# Fitting an antibody Fv to a charged site on a DUF4325 protein

How do you grip a surface full of long, charged side chains that are already comfortable in water? This site on a DUF4325 domain-containing protein from the Patescibacteria group mixes arginines, lysines and glutamates with a few nonpolar residues, spread over helices and loops. A binder has to compensate for the water it strips from each polar group it buries.

Target sequence: MNLELKKFGTMLISRPAGREAWLAARAYTLPQSLRGQIVVDFSGVAVLAPSWADEFLTKLVEKYGKEAVSFAHTENPSVLATLKTLRLT

Starting Fv: VH: EVQLVQSGAEVKKPGESLKISCKGSGYTSTNPPIGWVRQMPGKGLEWMGYIDINKGYTRYSEKFKVQVTISADKSISTAYLQWSSLKASDTAMYYCARSDDDDDDSDALAVWGQGTLVTVSS VL: DIVMTQTPLSLSVTPGQPASISCRSSQSLDDGDAIIQLHWYLQKPGQSPQLLIYEVSNRASGVPDRFSGSGSGTDFTLKISRVEAEDVGVYYCMQAFKFPPTFGQGTKVEIK

Backbone model:
């Protein structure tokens, strides 16, 4: 599946906002089974902070496993830095 | 009626290669992934990994990722479990399994093969 | 990985008496999802495992109503209201909440 993070906003900064996005994605978007692949799409994201990503991307990888999660459109420097900081690359 | 039929028992020596099979029948509009489960003699069940036969991608538990290769031949609805170099510690019963629903969100293993006993001894 | 711990590991039951098997997970399996991916299997002597209970409390097709499952969070229970000779075997719980799926170590049920 393709998961577009811009649907949660273009400034993905705070831990509380990341937690709310995670809960919303769990309820309405993410698959209930562990089967399949998830592509996280960063198109349109202007800023990604480690605290937001830790509440969302870290939990995503923990639930589905790192081999099921890939990242697309990661050219933005804050996205690259955040992914490196959290060791998600 | 969905069935999983596995290849017969194998007796091997350490260092030999082996490929065992799991053939599905009772086709449905979707094919849930085929999983592999190991049971060492006198021990419990261990989830090894799965393959989505239609899409061809595989996933492994970390314990088995470098020990085995899971593959499939979509044209004959068959999944495979393969070792490049068997060890005595690979001696076990190996089951394949899948869910019984084509569109179910459940990961419950509803359909099981009969098992393939692999014995590795010098 | 989520560790699934079963108790007891072995159970000897007089025919017609109830049995109860506990399965505890190292993390909560209940995180707001509509489905709790906790399943029970029975492996009768010399046979493949068979699905008994799926999603905590749902009996698989053909499973007698003397089998029931319950629980939430980290604590789950399989109950057999009256054990029969055909119920002998090893019972396993399995979680599919977080990758990879994991089994409990098994509970052997025997008849006295």
């Amino acid at each position: 599946m393709n998961l577009e993070l811009k649907k949660f906003g273009t400034m993905l900064i705070s831990r509380p906002a990341g937690r709310e996005a995670w809960l919303a994605a769990r309820a309405y978007t993410l698959p209930q089974s562990l089967r399949g692949q998830i592509v996280v799409d960063f198109s349109g994201v202007a800023v990604l902070a480690p605290s937001w990503a830790d509440e969302f991307l870290t939990k995503l990888v923990e639930k589905y496993g790192k081999e099921a999660v890939s990242f697309a459109h990661t050219e933005n420097p804050s996205v690259l830095a955040t992914l490196k900081t959290l060791r998600l690359t | 009626e969905v069935q999983l039929v596995q290849s017969g028992a194998e007796v091997k020596k350490p260092g030999e290669s082996l490929k065992i099979s799991c053939k599905g029948s009772g086709y449905t509009s979707t094919n849930p992934p085929i999983g592999w489960v190991r049971q060492m003699p006198g021990k419990g069940l261990e989830w090894m990994g799965y393959i989505d036969i239609n899409k061809g991608y595989t996933r492994y538990s970390e314990k088995f990722k470098v020990q085995v290769t899971i593959s499939a031949d979509k044209s004959i609805s068959t999944a495979y479990l393969q070792w490049s170099s068997l060890k005595a510690s690979d001696t076990a019963m190996y089951y394949c399994a899948r869910s019984d629903d084509d569109d179910d969100d459940s990961d419950a293993l509803a359909v099981w093969g009969q098992g393939t006993l692999v014995t590795v001894s010098s | 990985d989520i560790v699934m711990t079963q108790t007891p590991l072995s159970l000897s039951v007089t025919p017609g008496q109830p049995a109860s098997i506990s399965c505890r997970s190292s993390q909560s399996l209940d995180d707001g999802d509509a489905i709790i991916q906790l399943h029970w299997y029975l492996q009768k002597p010399g046979q493949s495992p068979q699905l008994l209970i799926y999603e905590v409390s749902n009996r698989a097709s053909g499973v007698p109503d003397r089998f029931s499952g319950s629980g939430s969070g980290t604590d789950f229970t399989l109950k057999i209201s009256r054990v029969e000779a055909e119920d002998v075997g090893v019972y396993y719980c399995m979680q599919a909440f977080k990758f990879p799926p994991t089994f409990g170590q098994g509970t052997k049920v025997e008849i006295k």

All structures and outcomes here are computed predictions, and none has been checked by experiment. Numbering runs sequentially along each chain, without an antibody scheme, and binder residues are marked heavy or light. Each design is built on and compared with the working design, meaning the best one so far.

## The target loop and the neighboring helices

The heavy D107G variant is predicted to lose a great deal of affinity. In the starting design, this CDR-H3 aspartate rests against target S33, hydrogen bonds to the backbone of target L34 and forms a salt bridge with target R35. Glycine has no side chain to do that work, and the model cannot place the variant reliably. The aspartate appears to be an anchor, and it stays.

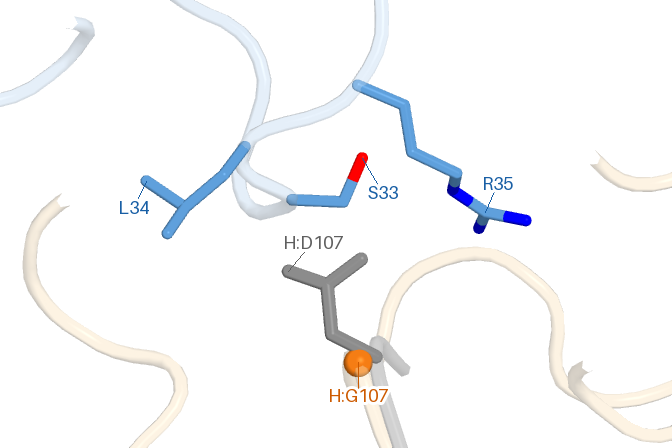
Heavy D107G is laid onto the earlier pose beside target S33, L34 and R35, with the old side chain gray, the new one orange and the target blue. Each close-up shows one of several predicted models, with close polar atoms joined by dashes; only those that persist from model to model count as bonds in the text.

In this model, light G32S appears to leave the binder no better or worse at binding. The CDR-L1 glycine has no consistent contact, while serine hydrogen bonds to target R26. That bond may only repay the cost of displacing water, and the edit is not kept.

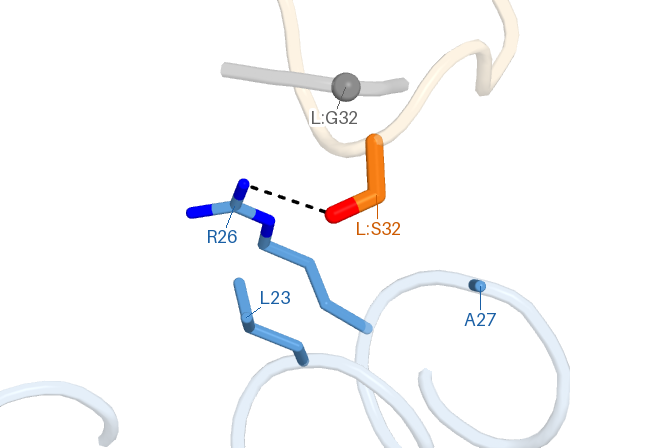
Light G32S is shown with target L23, R26 and A27.

For heavy R59N with light F99R, the predicted effect on binding is strongly unfavorable. Heavy R59, in CDR-H2, hydrogen bonds to the backbone of target L34 and Y64 and touches target A68. Light F99, in CDR-L3, lies against target Y64 and G65 and shares a main-chain hydrogen bond with target K63. No dependable pose remains. Asparagine may be too short, or arginine a poor substitute for the ring, but the pair cannot separate these causes.

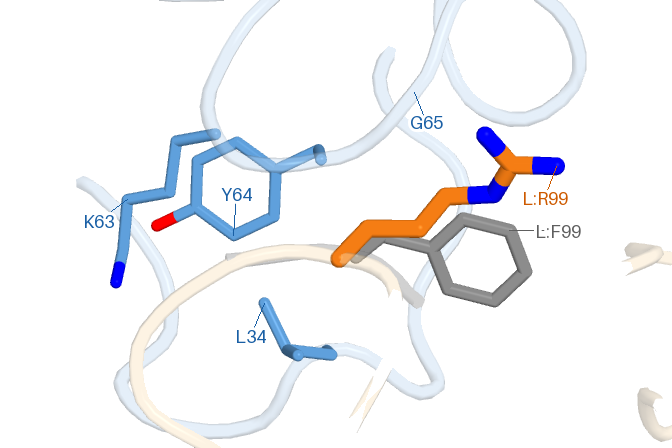
Light F99R is shown with target L34, K63, Y64 and G65.

The model says heavy S106R with light F99V greatly weakens the interface. Heavy S106, in CDR-H3, bonds to target R35 through its own backbone, an arrangement that a bulky arginine could crowd or repel. Valine keeps light 99 nonpolar but lacks the reach of phenylalanine. With no trustworthy complex to inspect, either explanation is possible.

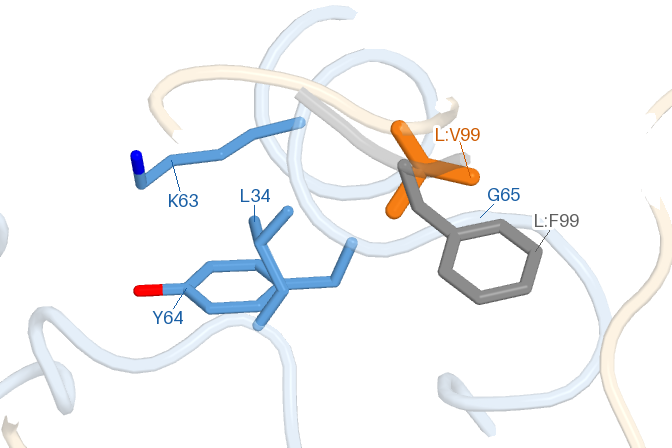
Light F99V appears beside target L34, K63, Y64 and G65.

The variant with light Q37Y and light A96Q is expected to lose much of its affinity. Light Q37, in CDR-L1, only grazes target Q32 and S33, and light A96, in CDR-L3, just reaches target L34. Both replacements are larger, and the model no longer settles on a pose, so there may be little spare room here. The starting Fv remains the working design.

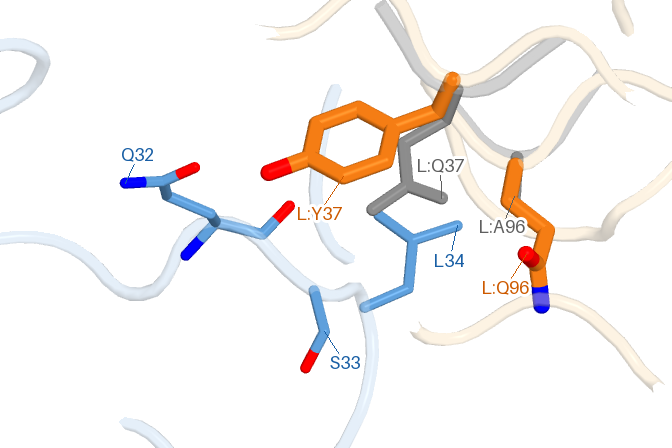
Light Q37Y and A96Q are overlaid on the earlier pose near target Q32, S33 and L34.

In this model, heavy P33Y with heavy D105Q appears to make the binder better at binding. The CDR-H1 proline touches target R35, whereas tyrosine covers target R35 and G36. In CDR-H3, glutamine rests against target Q32 as aspartate does. Nearby, heavy Y50 gains contact with target R35 and a hydrogen bond to the target G36 backbone, while heavy D104 loses its backbone bond to target R35. Aromatic packing around the arginine is a plausible benefit, though neither edit is tested alone. Both enter the working design.

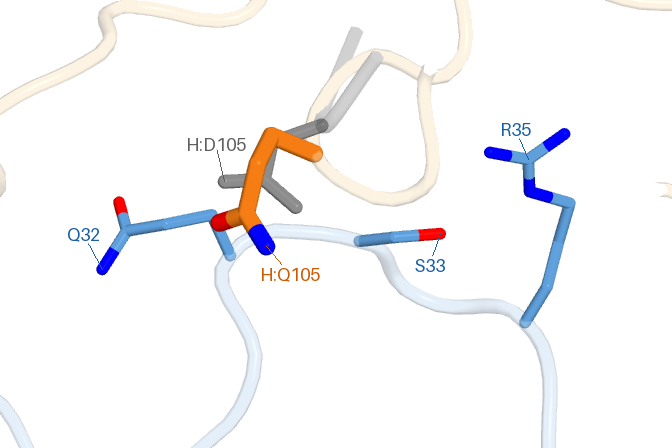
Heavy D105Q is shown with target Q32, S33 and R35.

## CDR-L3 and the helical face

The computed effect of heavy Q105Y with light F99D on binding is strongly unfavorable. Heavy Q105 lies against target Q32, and light F99 meets target Y64 and the target K63 backbone. The variant has no reliable placement. Every design so far that replaces light F99 fares badly, which suggests that the ring matters, although each carries a second edit. Neither edit is kept.

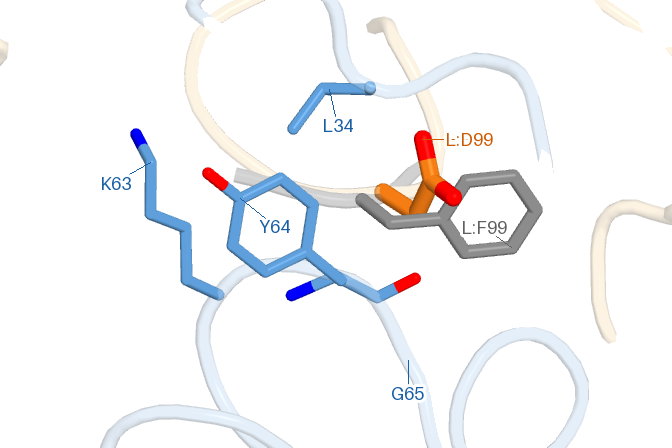
Light F99D is laid onto the earlier pose with target L34, K63, Y64 and G65.

The model says light K98S leaves the interface about as strong as before. This CDR-L3 lysine lies along target E62 and K63 and forms a salt bridge with the glutamate. Serine instead hydrogen bonds to the target E62 backbone, and heavy D104 regains its backbone bond to target R35. The salt bridge seems replaceable, but the working design keeps lysine.

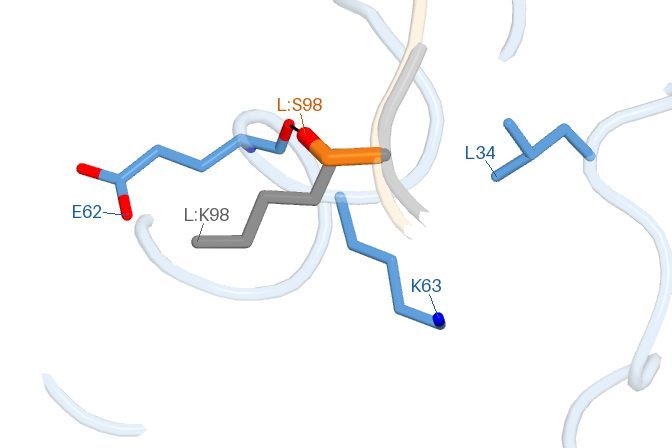
Light K98S is shown with target L34, E62 and K63.

The light F97M variant loses predicted affinity. At this CDR-L3 position, phenylalanine and methionine make the same backbone hydrogen bond to target K63, so the contacts do not explain the drop. The edit is set aside.

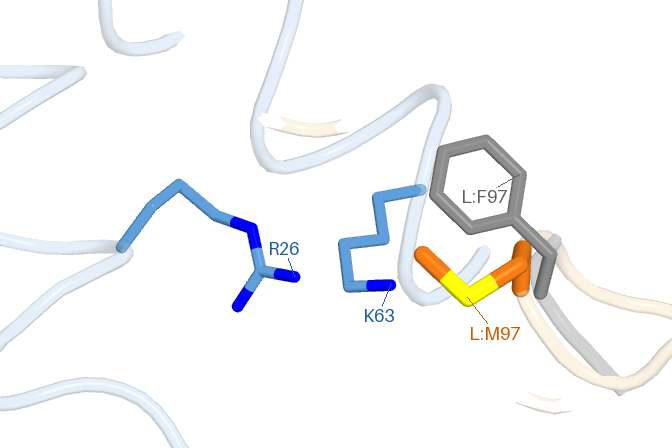
Light F97M appears with target R26 and K63.

In this model, light D31E with light F97D appears to improve binding. In CDR-L1, glutamate preserves the packing and salt bridge with target R26, though a backbone hydrogen bond to it disappears. Light D97 keeps its backbone bond to target K63 and adds salt bridges to target R26 and K63. A carboxylate between these positive side chains is a likely benefit, but the credit belongs to the pair. Both edits are carried forward.

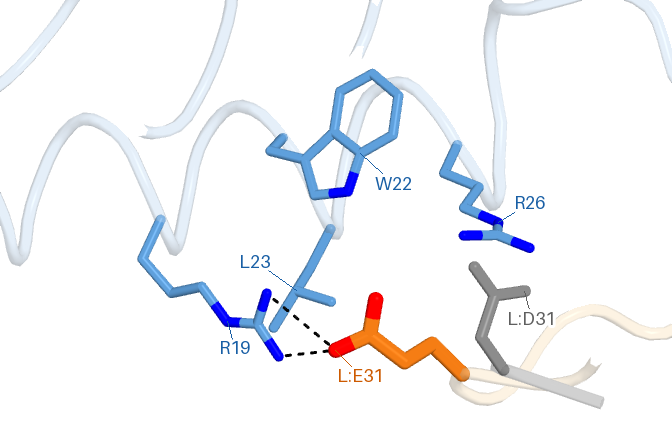
Light D31E is shown with target R19, W22, L23 and R26.

For light Q37L with light D97T, the predicted effect on binding is strongly unfavorable. In the working design, light Q37 hydrogen bonds to the backbone of target Q32, which a leucine side chain cannot do. Threonine lacks the charge for salt bridges to target R26 and K63. Either loss could explain why no convincing pose emerges, and both edits are dropped.

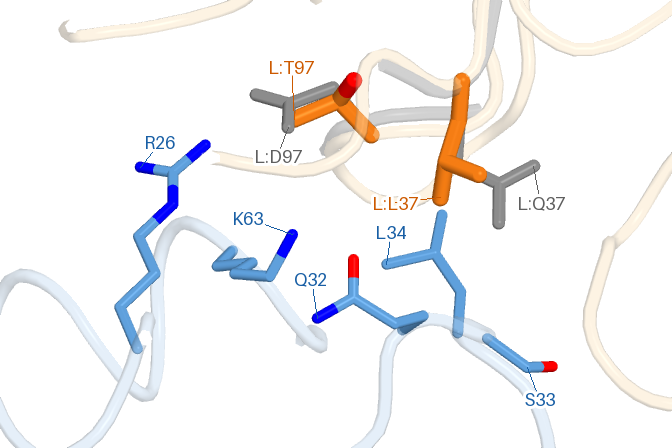
Light D97T and Q37L are overlaid on the earlier pose with target R26, Q32, S33, L34 and K63.

## Around target R35 and K63

The model says heavy S99D strengthens the interface. This CDR-H3 serine hydrogen bonds to target R35, and aspartate turns that contact into a salt bridge. Arginine spreads its charge over a broad guanidinium group, so it can plausibly accommodate another acid alongside heavy D107. Elsewhere, heavy R59 gains a salt bridge with target E67, light D33 a hydrogen bond to target Y28, and light A34 contact with target R26. The edit joins the working design.

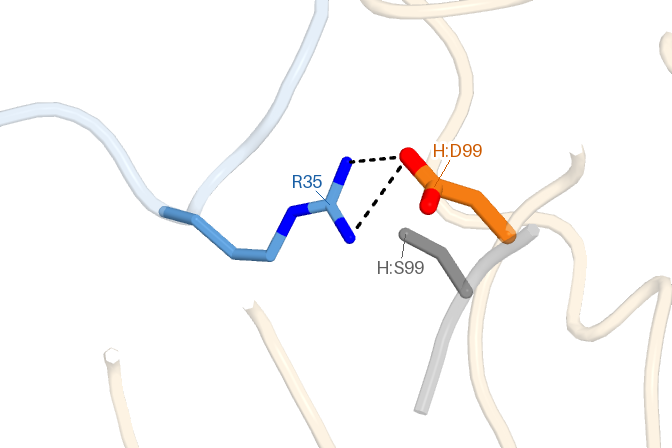
Heavy S99D is shown with target R35.

The variant with heavy R59K and heavy D107I is predicted to lose affinity sharply. Lysine keeps the positive charge but may not span the target Y64 backbone and target E67 as arginine does. Isoleucine cannot reproduce the aspartate's polar bonds to target S33, L34 and R35. The model finds no secure pose, as with heavy D107G, so losing the aspartate could be enough by itself. The working design is unchanged.

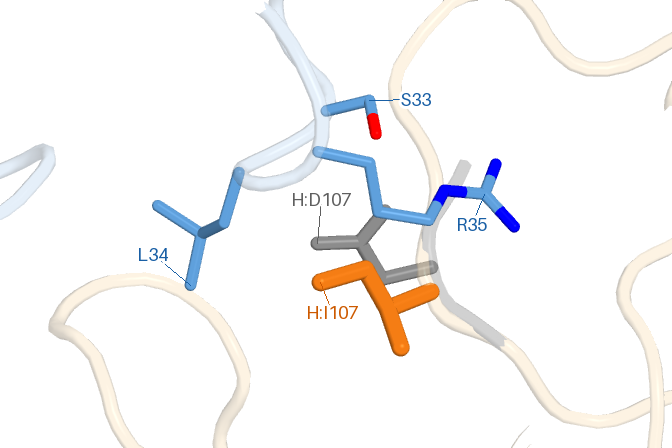
Heavy D107I is laid onto the earlier pose beside target S33, L34 and R35.

In this model, light Q37Y with light D97K appears to leave the binder far worse at binding. Lysine puts a positive charge where aspartate pairs with target R26 and K63, making repulsion likely. Tyrosine adds bulk where glutamine only brushes target Q32, and it also features in an earlier poor design. The complex is too uncertain to assign blame, and neither edit is kept.

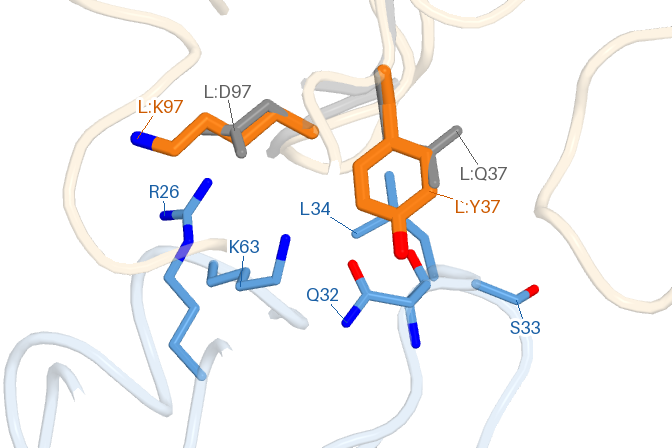
Light D97K and Q37Y are overlaid on the earlier pose with target R26, Q32, S33, L34 and K63.

The computed effect of heavy N31D on binding is essentially null. The CDR-H1 asparagine scarcely reaches target R35, and aspartate makes no lasting contact. Heavy D99 gains packing against target R35 and heavy Q105 a hydrogen bond to the target Q32 backbone, without a net benefit. Merely placing an acid near the arginine seems insufficient, so asparagine stays.

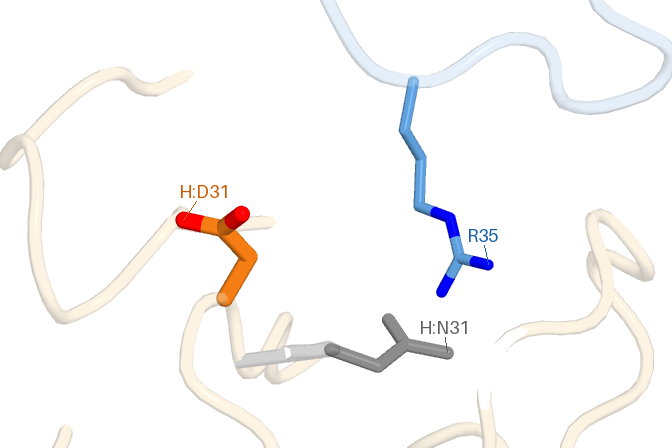
Heavy N31D appears with target R35.

## CDR-H2 and CDR-L1

The model says heavy Y57W leaves the strength of the interface about the same. The CDR-H2 tyrosine hydrogen bonds to target Q37, while tryptophan leans against it. Light E31 also gains contact with target W22, and light Q37 bonds to the target Q32 backbone. The tyrosine's hydrogen bond looks dispensable, but the edit is not adopted.

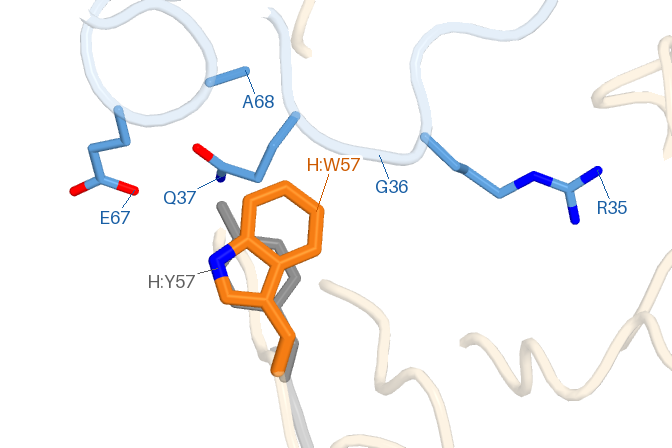
Heavy Y57W is shown with target R35, G36, Q37, E67 and A68.

The variant with heavy Y57S and light Q37E gains predicted affinity. Serine gives up the bond to target Q37 and finds no regular partner. At light 37, a glancing contact with target Q32 becomes packing and a hydrogen bond, and light E55 in CDR-L2 also bonds to that residue. Glutamate is about the size of glutamine and readily accepts hydrogen bonds from an amide, which may explain the gain, though removing the tyrosine could contribute. Both edits are carried forward.

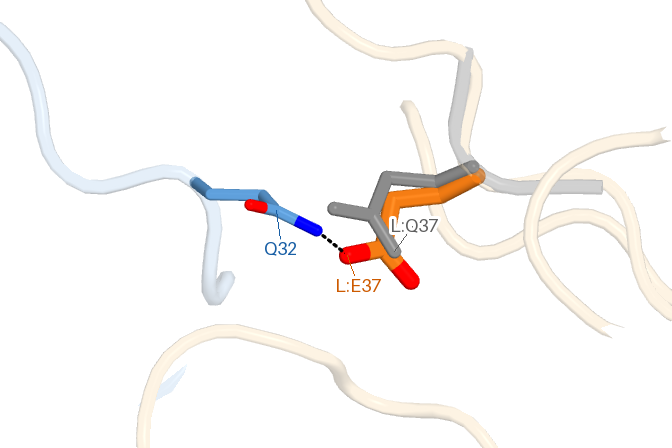
Light Q37E is shown with target Q32.

In this model, heavy Y50R with light D33G appears to make binding far worse. Heavy Y50, in CDR-H2, lies against target R35, so arginine there would bring like charges together. Glycine removes the CDR-L1 side chain that hydrogen bonds to target Y28 and may loosen the loop. No credible pose is available to distinguish these effects, and both edits are discarded.

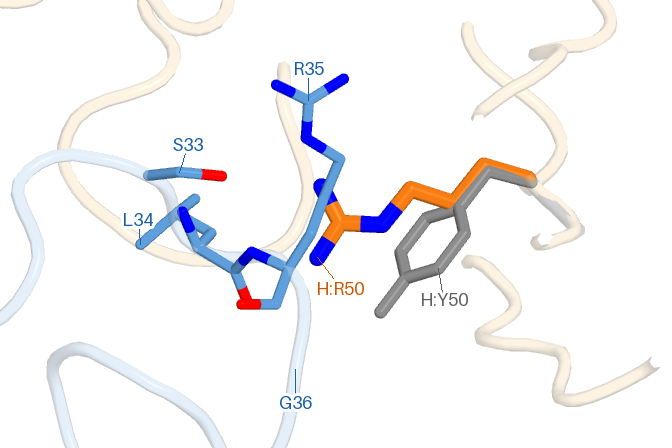
Heavy Y50R is laid onto the earlier pose with target S33, L34, R35 and G36.

## The whole interface

The best design overall carries heavy P33Y, Y57S, S99D and D105Q with light D31E, Q37E and F97D. Its predicted binding is far better than that of the starting Fv, and its interface is modelled with confidence.

Final Fv: VH: EVQLVQSGAEVKKPGESLKISCKGSGYTSTNPYIGWVRQMPGKGLEWMGYIDINKGSTRYSEKFKVQVTISADKSISTAYLQWSSLKASDTAMYYCARDDDDDDQSDALAVWGQGTLVTVSS VL: DIVMTQTPLSLSVTPGQPASISCRSSQSLDEGDAIIELHWYLQKPGQSPQLLIYEVSNRASGVPDRFSGSGSGTDFTLKISRVEAEDVGVYYCMQADKFPPTFGQGTKVEIK

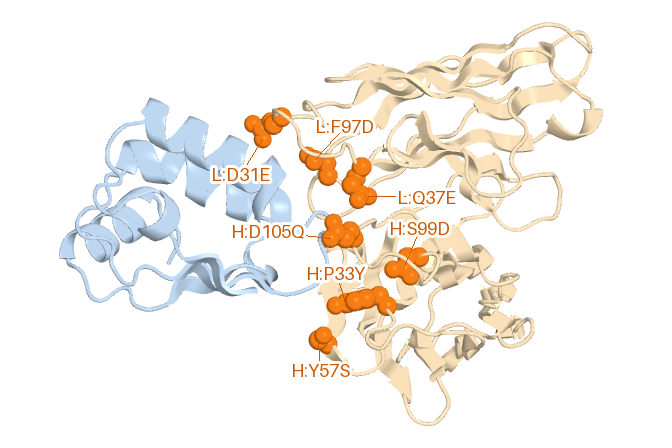
The whole final complex is shown with the target pale blue, the binder pale orange and the side chains that differ from the start as orange spheres.

The predictions favor a binder that surrounds target R35 with acids and aromatic rings: aspartates at heavy 99 and 107, and tyrosines at heavy 33 and 50. The aspartates have the clearest support, because single edits isolate them. On the light chain, the favored pattern is aspartate at 97 between target R26 and K63, glutamate at 31 beside target R19 and R26, and glutamate at 37 facing target Q32. Phenylalanine at light 99 and arginine at heavy 59 also seem worth preserving, although these light-chain and CDR-H2 preferences rest on paired edits.

Heavy 31 and 57 and light 32 and 98 tolerate the replacements tried. The predictions argue against removing the heavy 107 carboxylate and, less directly, against bulky or nonpolar residues at light 37 and positive charges facing target R26, R35 or K63. Above all, they favor acids placed where they can reach a specific partner.